# A helical minibinder against an iron complex transport system substrate-binding protein

The surface covered by the binder consisted of a largely nonpolar helical stretch and a neighbouring strand near the C terminus of the target, an iron complex transport system substrate-binding protein.

Target sequence: MSFLNAVINKLEDEVLSEELQERVDLIQHKIKFMEQVTVACLDTENHLNFDLEGIINDAGGVLQADISQARVLIYLEKGAGMLEMMGIVPSLLNKDWPAVEYNRVYLLDDQAAEASDASAMVALLEDIAEMLYPGYFIFGNEGKNWSSFGV

Starting binder, 92 residues: SKRLEALLALLEAIEELVKDNEIFRKAFKKLKEKIEELIEEAEENGSDLDDVLEKLRKVLMTFFESFLKAREEWRRRRRRRRGRGRRRRRRR

Computed backbone of the complex, before any changes:
């Protein structure tokens, strides 16, 4: 049972619940036999953030406590949008990290990351799945909710 | 406008400054593309261009300051490694 299945099952709106469940199921069906992706979520001081673990797990990710073990980095700072992070994040990167070497660093907008209701959580799941499995998903929010960071 | 001209000059200066640092050069390419996109949108939509330009200037200054801090930190690490190697050779 996924994290988001539990959240969606608590909804009283049956039409919304069915729609959101279908979106979650689509993603999970597509990634079912794909390898999981090691991820570290970081703030602009390079402190690890575990708040999104449920959604990241549902998207096929596995949060790491060691940045050097993560193949993907997702930067998120409360109170800072993607543009502000583009100014800060370059100084935080280490060229020896796998995610930097293979150009797998992403910026996630703080508004999108708040994910305060079930609909917002599913939208975030879709964005994270697109970050973790490039080429398999296109949800249309790159450049709006998140950006690849071209290193 | 004068603010736009100043911003474009700042873009060119930072681009030259970071050209030899792979991380910052590549990151700046992405930032520059986004800045140009936002200016174009503001001009097309009749948005308050001066407000947009001031926000973009602040981001560019943050980027520039971040680069200077990273460069100074790298220089300090290099001096420490170089000093350690010198002492080892002299202690033979």
């Amino acid at each position: 049972m996924s994290f988001l299945n539990a959240v969606i099952n608590k909804l009283e709106d049956e039409v919304l619940s069915e729609e959101l469940q279908e979106r979650v199921d689509l993603i999970q069906h597509k990634i079912k036999f794909m390898e999981q992706v090691t991820v570290a979520c970081l703030d602009t001081e390079n402190h690890l953030n575990f708040d999104l673990e449920g959604i990241i797990n549902d998207a096929g990710g596995v949060l790491q406590a060691d940045i050097s073990q993560a193949r993907v980095l997702i930067y998120l700072e409360k109170g800072a949008g993607m543009l502000e992070m583009m100014g800060i994040v370059p100084s935080l990167l280490n060229k020896d990290w796998p995610a930097v070497e293979y150009n797998r660093v992403y910026l996630l907008d703080d508004q999108a990351a708040e994910a305060s209701d079930a609909s917002a959580m599913v939208a975030l799941l879709e964005d994270i799945a697109e970050m973790l499995y490039p080429g398999y998903f296109i949800f249309g929010n790159e450049g709006k909710n998140w950006s690849s960071f071209g290193v | 406008s004068k603010r736009l001209e100043a911003l474009l000059a700042l873009l060119e200066a930072i681009e030259e400054l970071v050209k030899d640092n792979e991380i910052f050069r590549k990151a700046f390419k992405k930032l520059k593309e986004k800045i140009e996109e936002l200016i174009e949108e503001a001009e097309e939509n009749g948005s308050d261009l001066d407000d947009v330009l001031e926000k973009l200037r602040k981001v560019l200054m943050t980027f520039f300051e971040s680069f200077l801090k990273a460069r100074e930190e790298w220089r300090r690490r290099r001096r420490r490694r170089r000093g350690r190697g010198r002492r080892r050779r002299r202690r033979r």

Binder helices 2 and 3 lay across target L83, M86, G87, P90 and S91, and helix 2 also reached target S148 to V151. Each mutant was compared with the baseline, the best design up to that point. All structures and changes in binding described here were computed, not measured.

## Helix 2 and the surface around target P90

The first mutant combined I23M, K26E and K30P. Binder I23 had rested against target P90, L93 and K95, and K26 against target G150 and V151, while K30 hydrogen-bonded to target S148. The mutant was predicted to bind far more weakly and could not be placed reliably on the target. A helix-breaking proline was the obvious suspect, though the other mutations could have contributed.

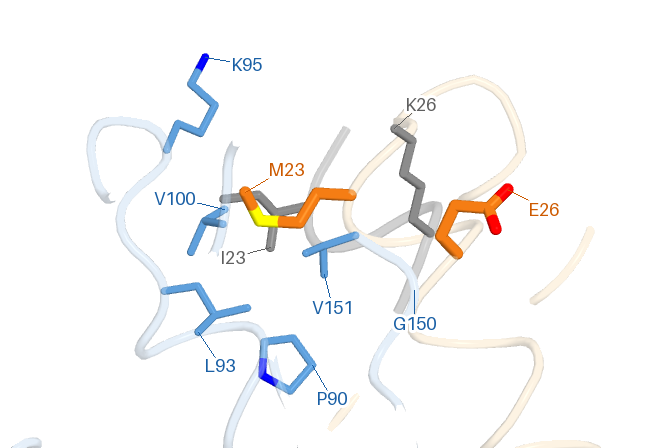
Binder I23M and K26E near target P90, L93, K95, G150 and V151, with old side chains gray, new ones orange and target residues blue. In every panel, a dashed line is a polar contact in that particular model; some don't hold up in repeat predictions, and the text doesn't count them.

Next came F24Y, A27L and L31R. Binder F24 had touched target P90 and S91, and L31 target M86; A27 had met target P90 and F149, with a backbone hydrogen bond to G150. The modelled interaction became much weaker, and no dependable binding mode emerged. Extra bulk and charge on a close-fitting nonpolar face probably explained this.

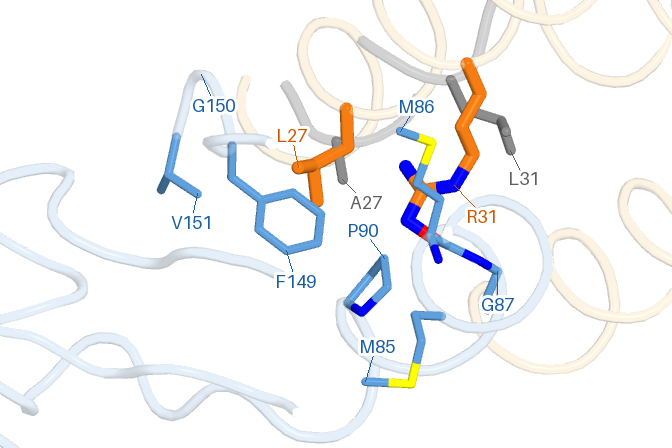
Binder A27L and L31R with target M86, G87, P90 and F149.

## Helix 3 along the target's helical stretch

In V59A, S66K and R87K, the valine had contacted target L83, the serine had hydrogen-bonded to the backbone of target G87, and the arginine had no lasting partner. This was a better predicted binder and became the baseline. Binder A59 still reached target L83, K66 lay against target S91, and K30 gained contact with target F149 and a hydrogen bond to the S148 backbone. The helices may have seated more comfortably, but no single mutation could be credited.

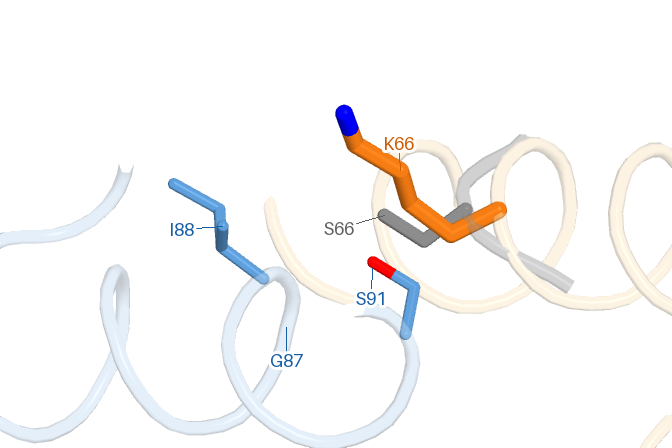
Binder S66K beside target G87, I88 and S91.

E40R, A70V and R79E changed three residues that had not consistently touched the target. The mutant was predicted to bind more tightly, and all three were carried forward. Only binder V70 made a new contact, with target S91. Valine plausibly bridged a gap that alanine could not, although the charge reversals may also have mattered.

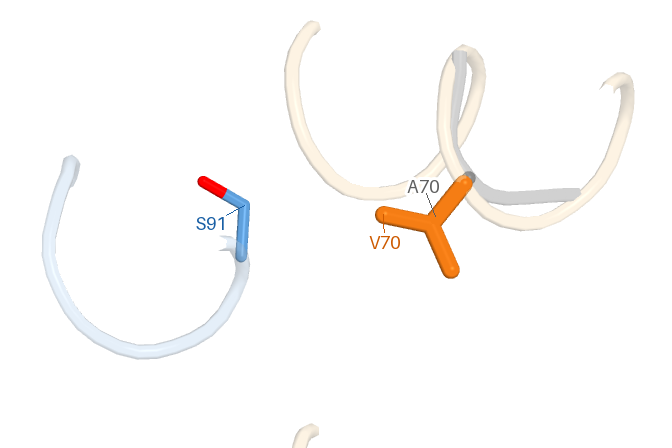
Binder A70V next to target S91.

## The rim of the interface

I23F, L56V and T62S followed. Binder I23 had sat among target P90, L93, K95 and V100, L56 had met target L83, and T62 had grazed target G87 and I88. The result was a much poorer predicted binder. Binder F23 kept target P90 and L93 but exchanged K95 and V100 for V151, while V56 and S62 made only glancing contacts. Binder K66 gained target I88, and K30 lost its packing against target S148. An ill-fitting ring and thinner cover over target L83 were both plausible causes.

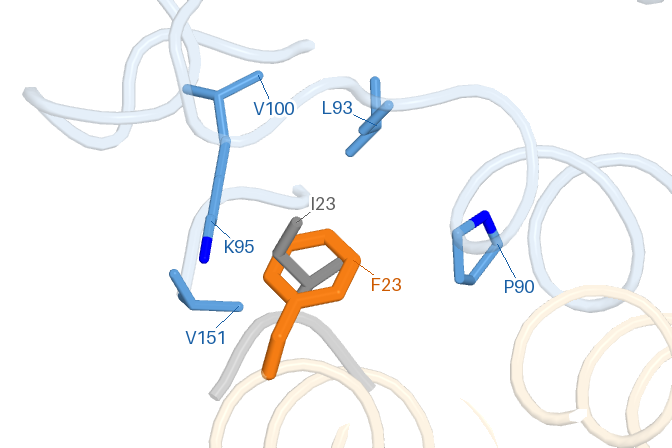
Binder I23F among target P90, L93, K95, V100 and V151.

Of the residues replaced in E37K, K69R and R91D, only E37 had approached the target, brushing its G143. The modelled interaction got weaker. Binder K37 brushed the same glycine, the other two stayed clear, and K30 lost its hydrogen bond to the target S148 backbone. These small shifts did not clearly explain the result.

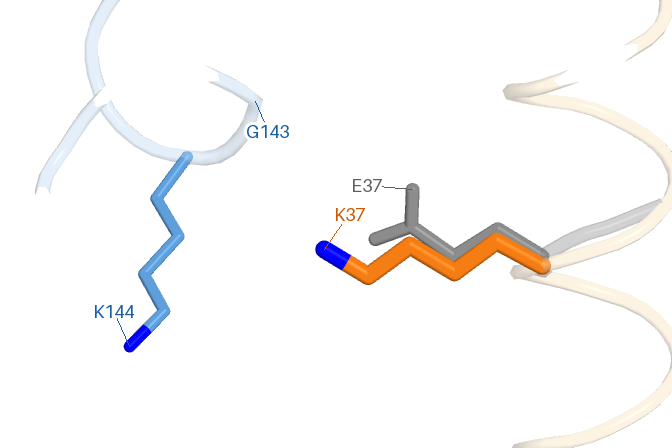
Binder E37K near target G143 and K144.

Another mutant joined L8K, I23F and K34E. Binder L8, in helix 1, had lain away from the target, I23 had occupied its site by target L93, and K34 had leaned on target M86 while hydrogen-bonding to the G143 backbone. It was expected to be a far weaker binder, and its position on the target was uncertain. Glutamate cannot donate a hydrogen bond to a backbone carbonyl as lysine can, and a charge at position 8 might have disturbed the binder's own fold.

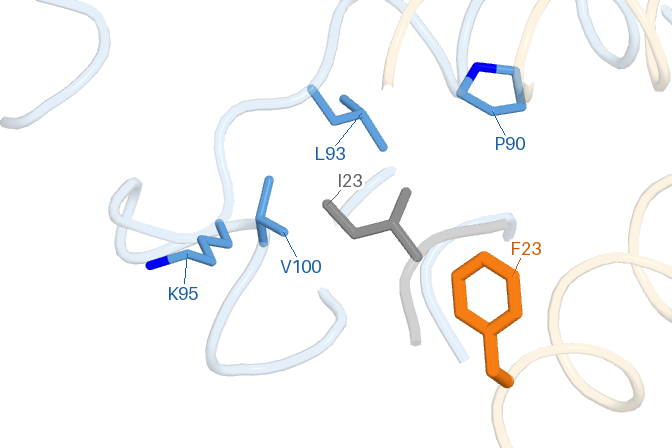
Binder I23F, laid onto the earlier design's pose, with target P90, L93, K95 and V100.

L8F and K66G paired that helix 1 position with the lysine that had lain against target S91. This mutant was expected to be a stronger binder and became the new baseline. Binder F8 stayed off the target, and G66 only skimmed target S91. Binder K34 gained target M82 and T62 settled against target I88, while I23 lost target P90 and K30 lost its hydrogen bond to the target S148 backbone. Removing the lysine may have allowed a closer approach, or phenylalanine may have adjusted the binder's core.

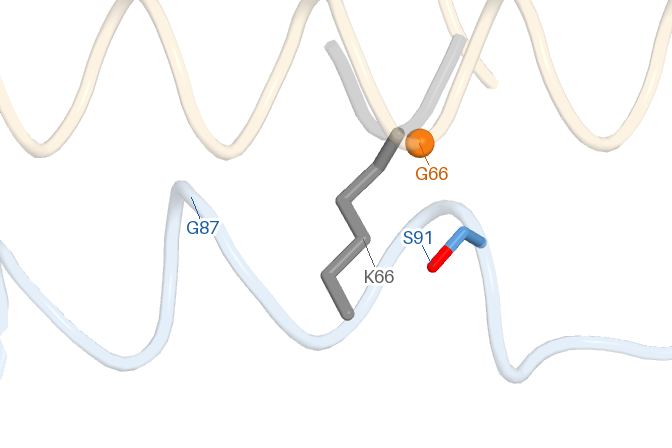
Binder K66G facing target G87 and S91.

## The centre, over target M86, G87 and P90

Before A27L, E37D and F63Y, binder A27 had fitted against target P90 and F149, and E37 had grazed target G143. Binder F63 had covered target G87 and P90, with a backbone hydrogen bond to G87. Predicted binding was much weaker. Binder L27 kept alanine's partners, but Y63 retained only target P90, and D37 fell out of contact. Binder I23 also lost target L93, and K34 its bond to target G143, suggesting that the larger side chains had propped the helices away.

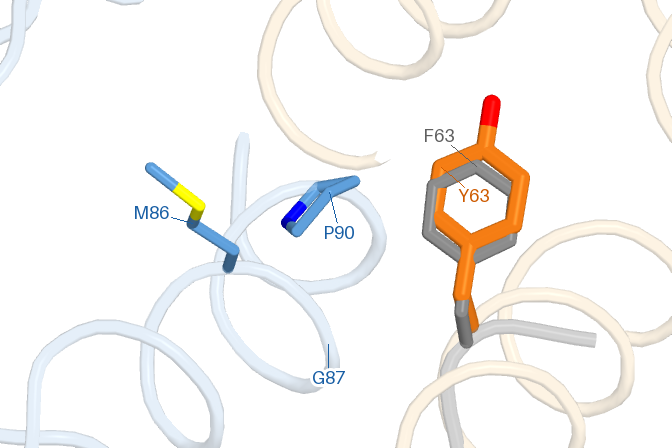
Binder F63Y over target M86, G87 and P90.

E37D and F63Y were then combined with L31Y, replacing the leucine that had touched target M86. This too was a far poorer predicted binder. Binder Y31 reached target L83, M86 and G87 and hydrogen-bonded to the L83 backbone. Binder Y63 covered target G87 and P90 without the backbone bond, D37 had no partner, and T62 lost target G87 and I88. The new hydrogen bond apparently did not repay the cost of fitting hydroxyl-bearing rings into this snug region.

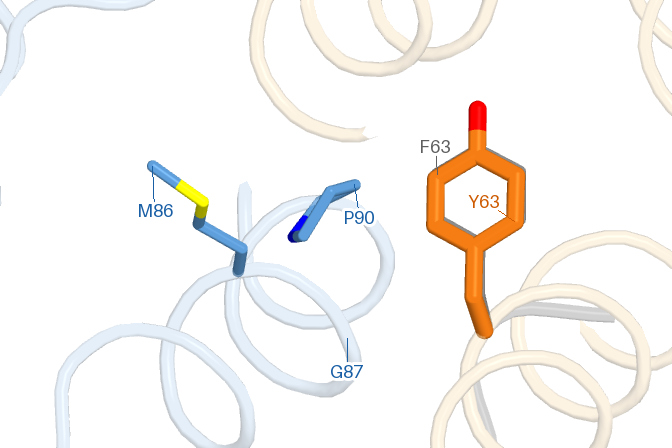
Binder F63Y in this combination, with target M86, G87 and P90.

## Helix 2 along the target's strand and loops

K26H, A27I and K30M altered residues that had contacted target G150, P90 with F149, and F149, respectively. The modelled interaction weakened greatly. Binder H26 kept target G150 and hydrogen-bonded to the F149 backbone, I27 kept alanine's partners, and M30 lay along target S148 and F149. However, binder I23 lost target L93, and K34 lost target M82. The L93 contact had also disappeared alongside A27L, so bulk at position 27 may have displaced helix 2 both times.

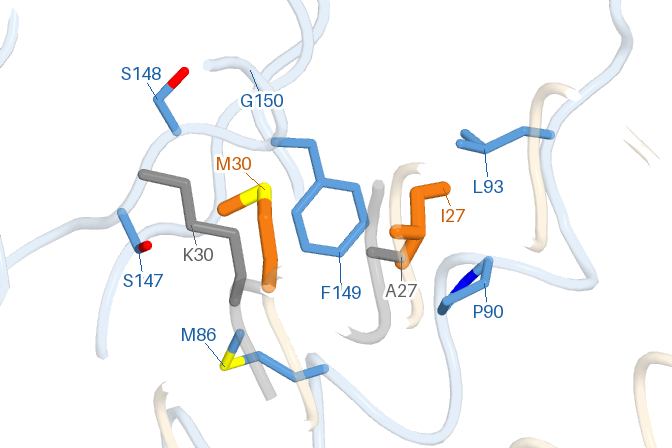
Binder K30M and A27I with target P90, S148, F149 and G150.

I23F returned with K34L and W74E. Binder I23 had touched target L93, K95 and V100; K34 had met target M82 and M86 and bonded to G143; W74 had just reached target K95. The mutant was predicted to bind more weakly. Binder F23 shifted to target P90, L93 and F149, while L34 added target L83 but gave up the hydrogen bond. Binder E74 formed a salt bridge with target K95, and K30 regained its bond to target S148. These gains seemingly could not offset the changes at 23 and 34.

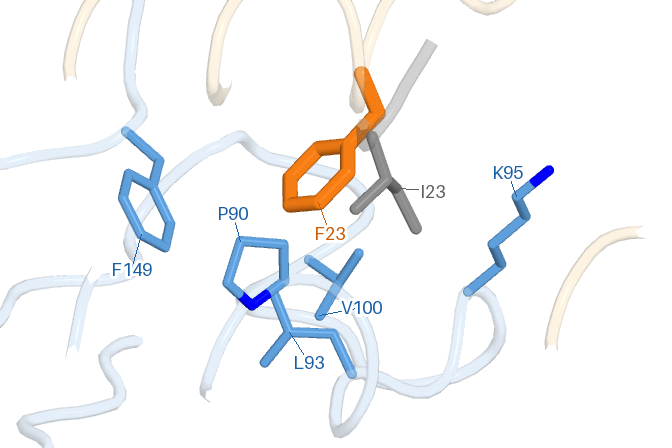
Binder I23F with target P90, L93, K95, V100 and F149.

With K30M, L31E and V70E, the replaced residues had rested on target F149, M86 and S91, respectively. This was expected to be a much weaker binder, and no convincing complex was obtained. Burying a carboxylate against target M86 was a likely penalty, though it was not tested alone.

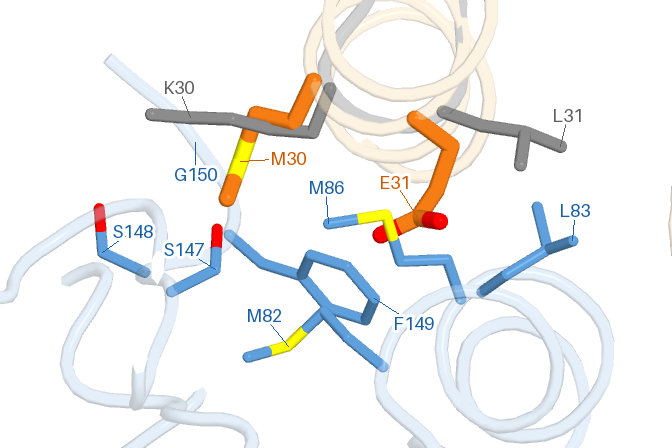
Binder K30M and L31E, laid onto the earlier design's pose, near target L83, M86, S148 and F149.

I23F, K26H and K30H put rings where the binder had met target L93, K95 and V100 through I23, target G150 through K26, and target F149 through K30. A poorer predicted binder resulted. Binder F23 kept isoleucine's partners and added target V151, H26 moved to that same valine, and H30 held target F149 and bonded to the G150 backbone. Farther along, binder K34 lost target M82 and its bond to G143, so accommodating the rings may have loosened that part of the helix.

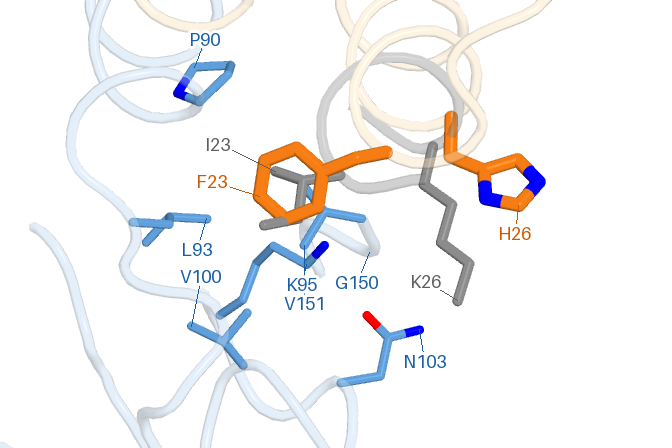
Binder I23F and K26H beside target L93, K95, V100, G150 and V151.

## The patch around target L83

L31F, E37D and A59W changed residues that had touched target M86, G143 (lightly) and L83, respectively. The modelled interaction was weaker. Binder F31 spread over target L83, M86 and G87, W59 met target L83 and E84, and D37 lost contact. As in the L31Y mutant, binder T62 lost target G87 and I88, suggesting that added bulk had lifted helix 3.

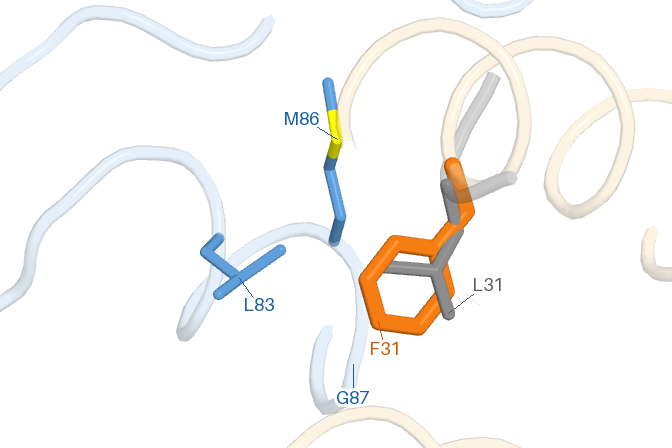
Binder L31F against target L83, M86 and G87.

## The interface as a whole

The best design was the baseline reached with L8F and K66G, and it was predicted to bind far more tightly than the start. Its net mutations were L8F, E40R, V59A, S66G, A70V, R79E and R87K.

Final binder: SKRLEALFALLEAIEELVKDNEIFRKAFKKLKEKIEELIREAEENGSDLDDVLEKLRKALMTFFEGFLKVREEWRRRRERRRGRGRKRRRRR

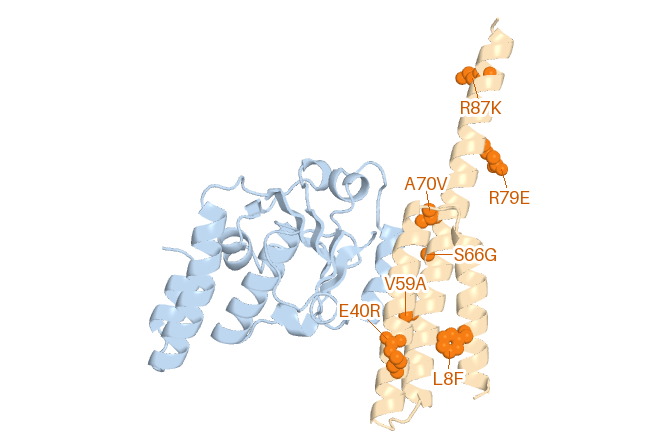
The final complex, with the target pale blue, the binder pale orange and side chains that differ from the start as orange spheres.

The predictions favored a close-fitting nonpolar face. Binder F24 and F63 covered target P90, with F63 also over G87, and a small A27 fitted against target P90 and F149. Aliphatic side chains surrounded them: binder I23 by target L93 and V100, L31 on target M86, and L38, L56 and A59 around target L83. Binder T62 and V70 followed the target from G87 to S91. Binder lysines 26, 30 and 34 suited the edge, where K34 both lay on the target's methionines and bonded to its G143 backbone.

The predictions disfavored mutants with bulk at binder position 27, charge or rings at 31, phenylalanine at 23, tyrosine at 63, or replacements for those lysines, although each was tested only in combination. The gains came in mutants that left helix 2's contact residues unchanged and adjusted helix 3 and positions outside the interface.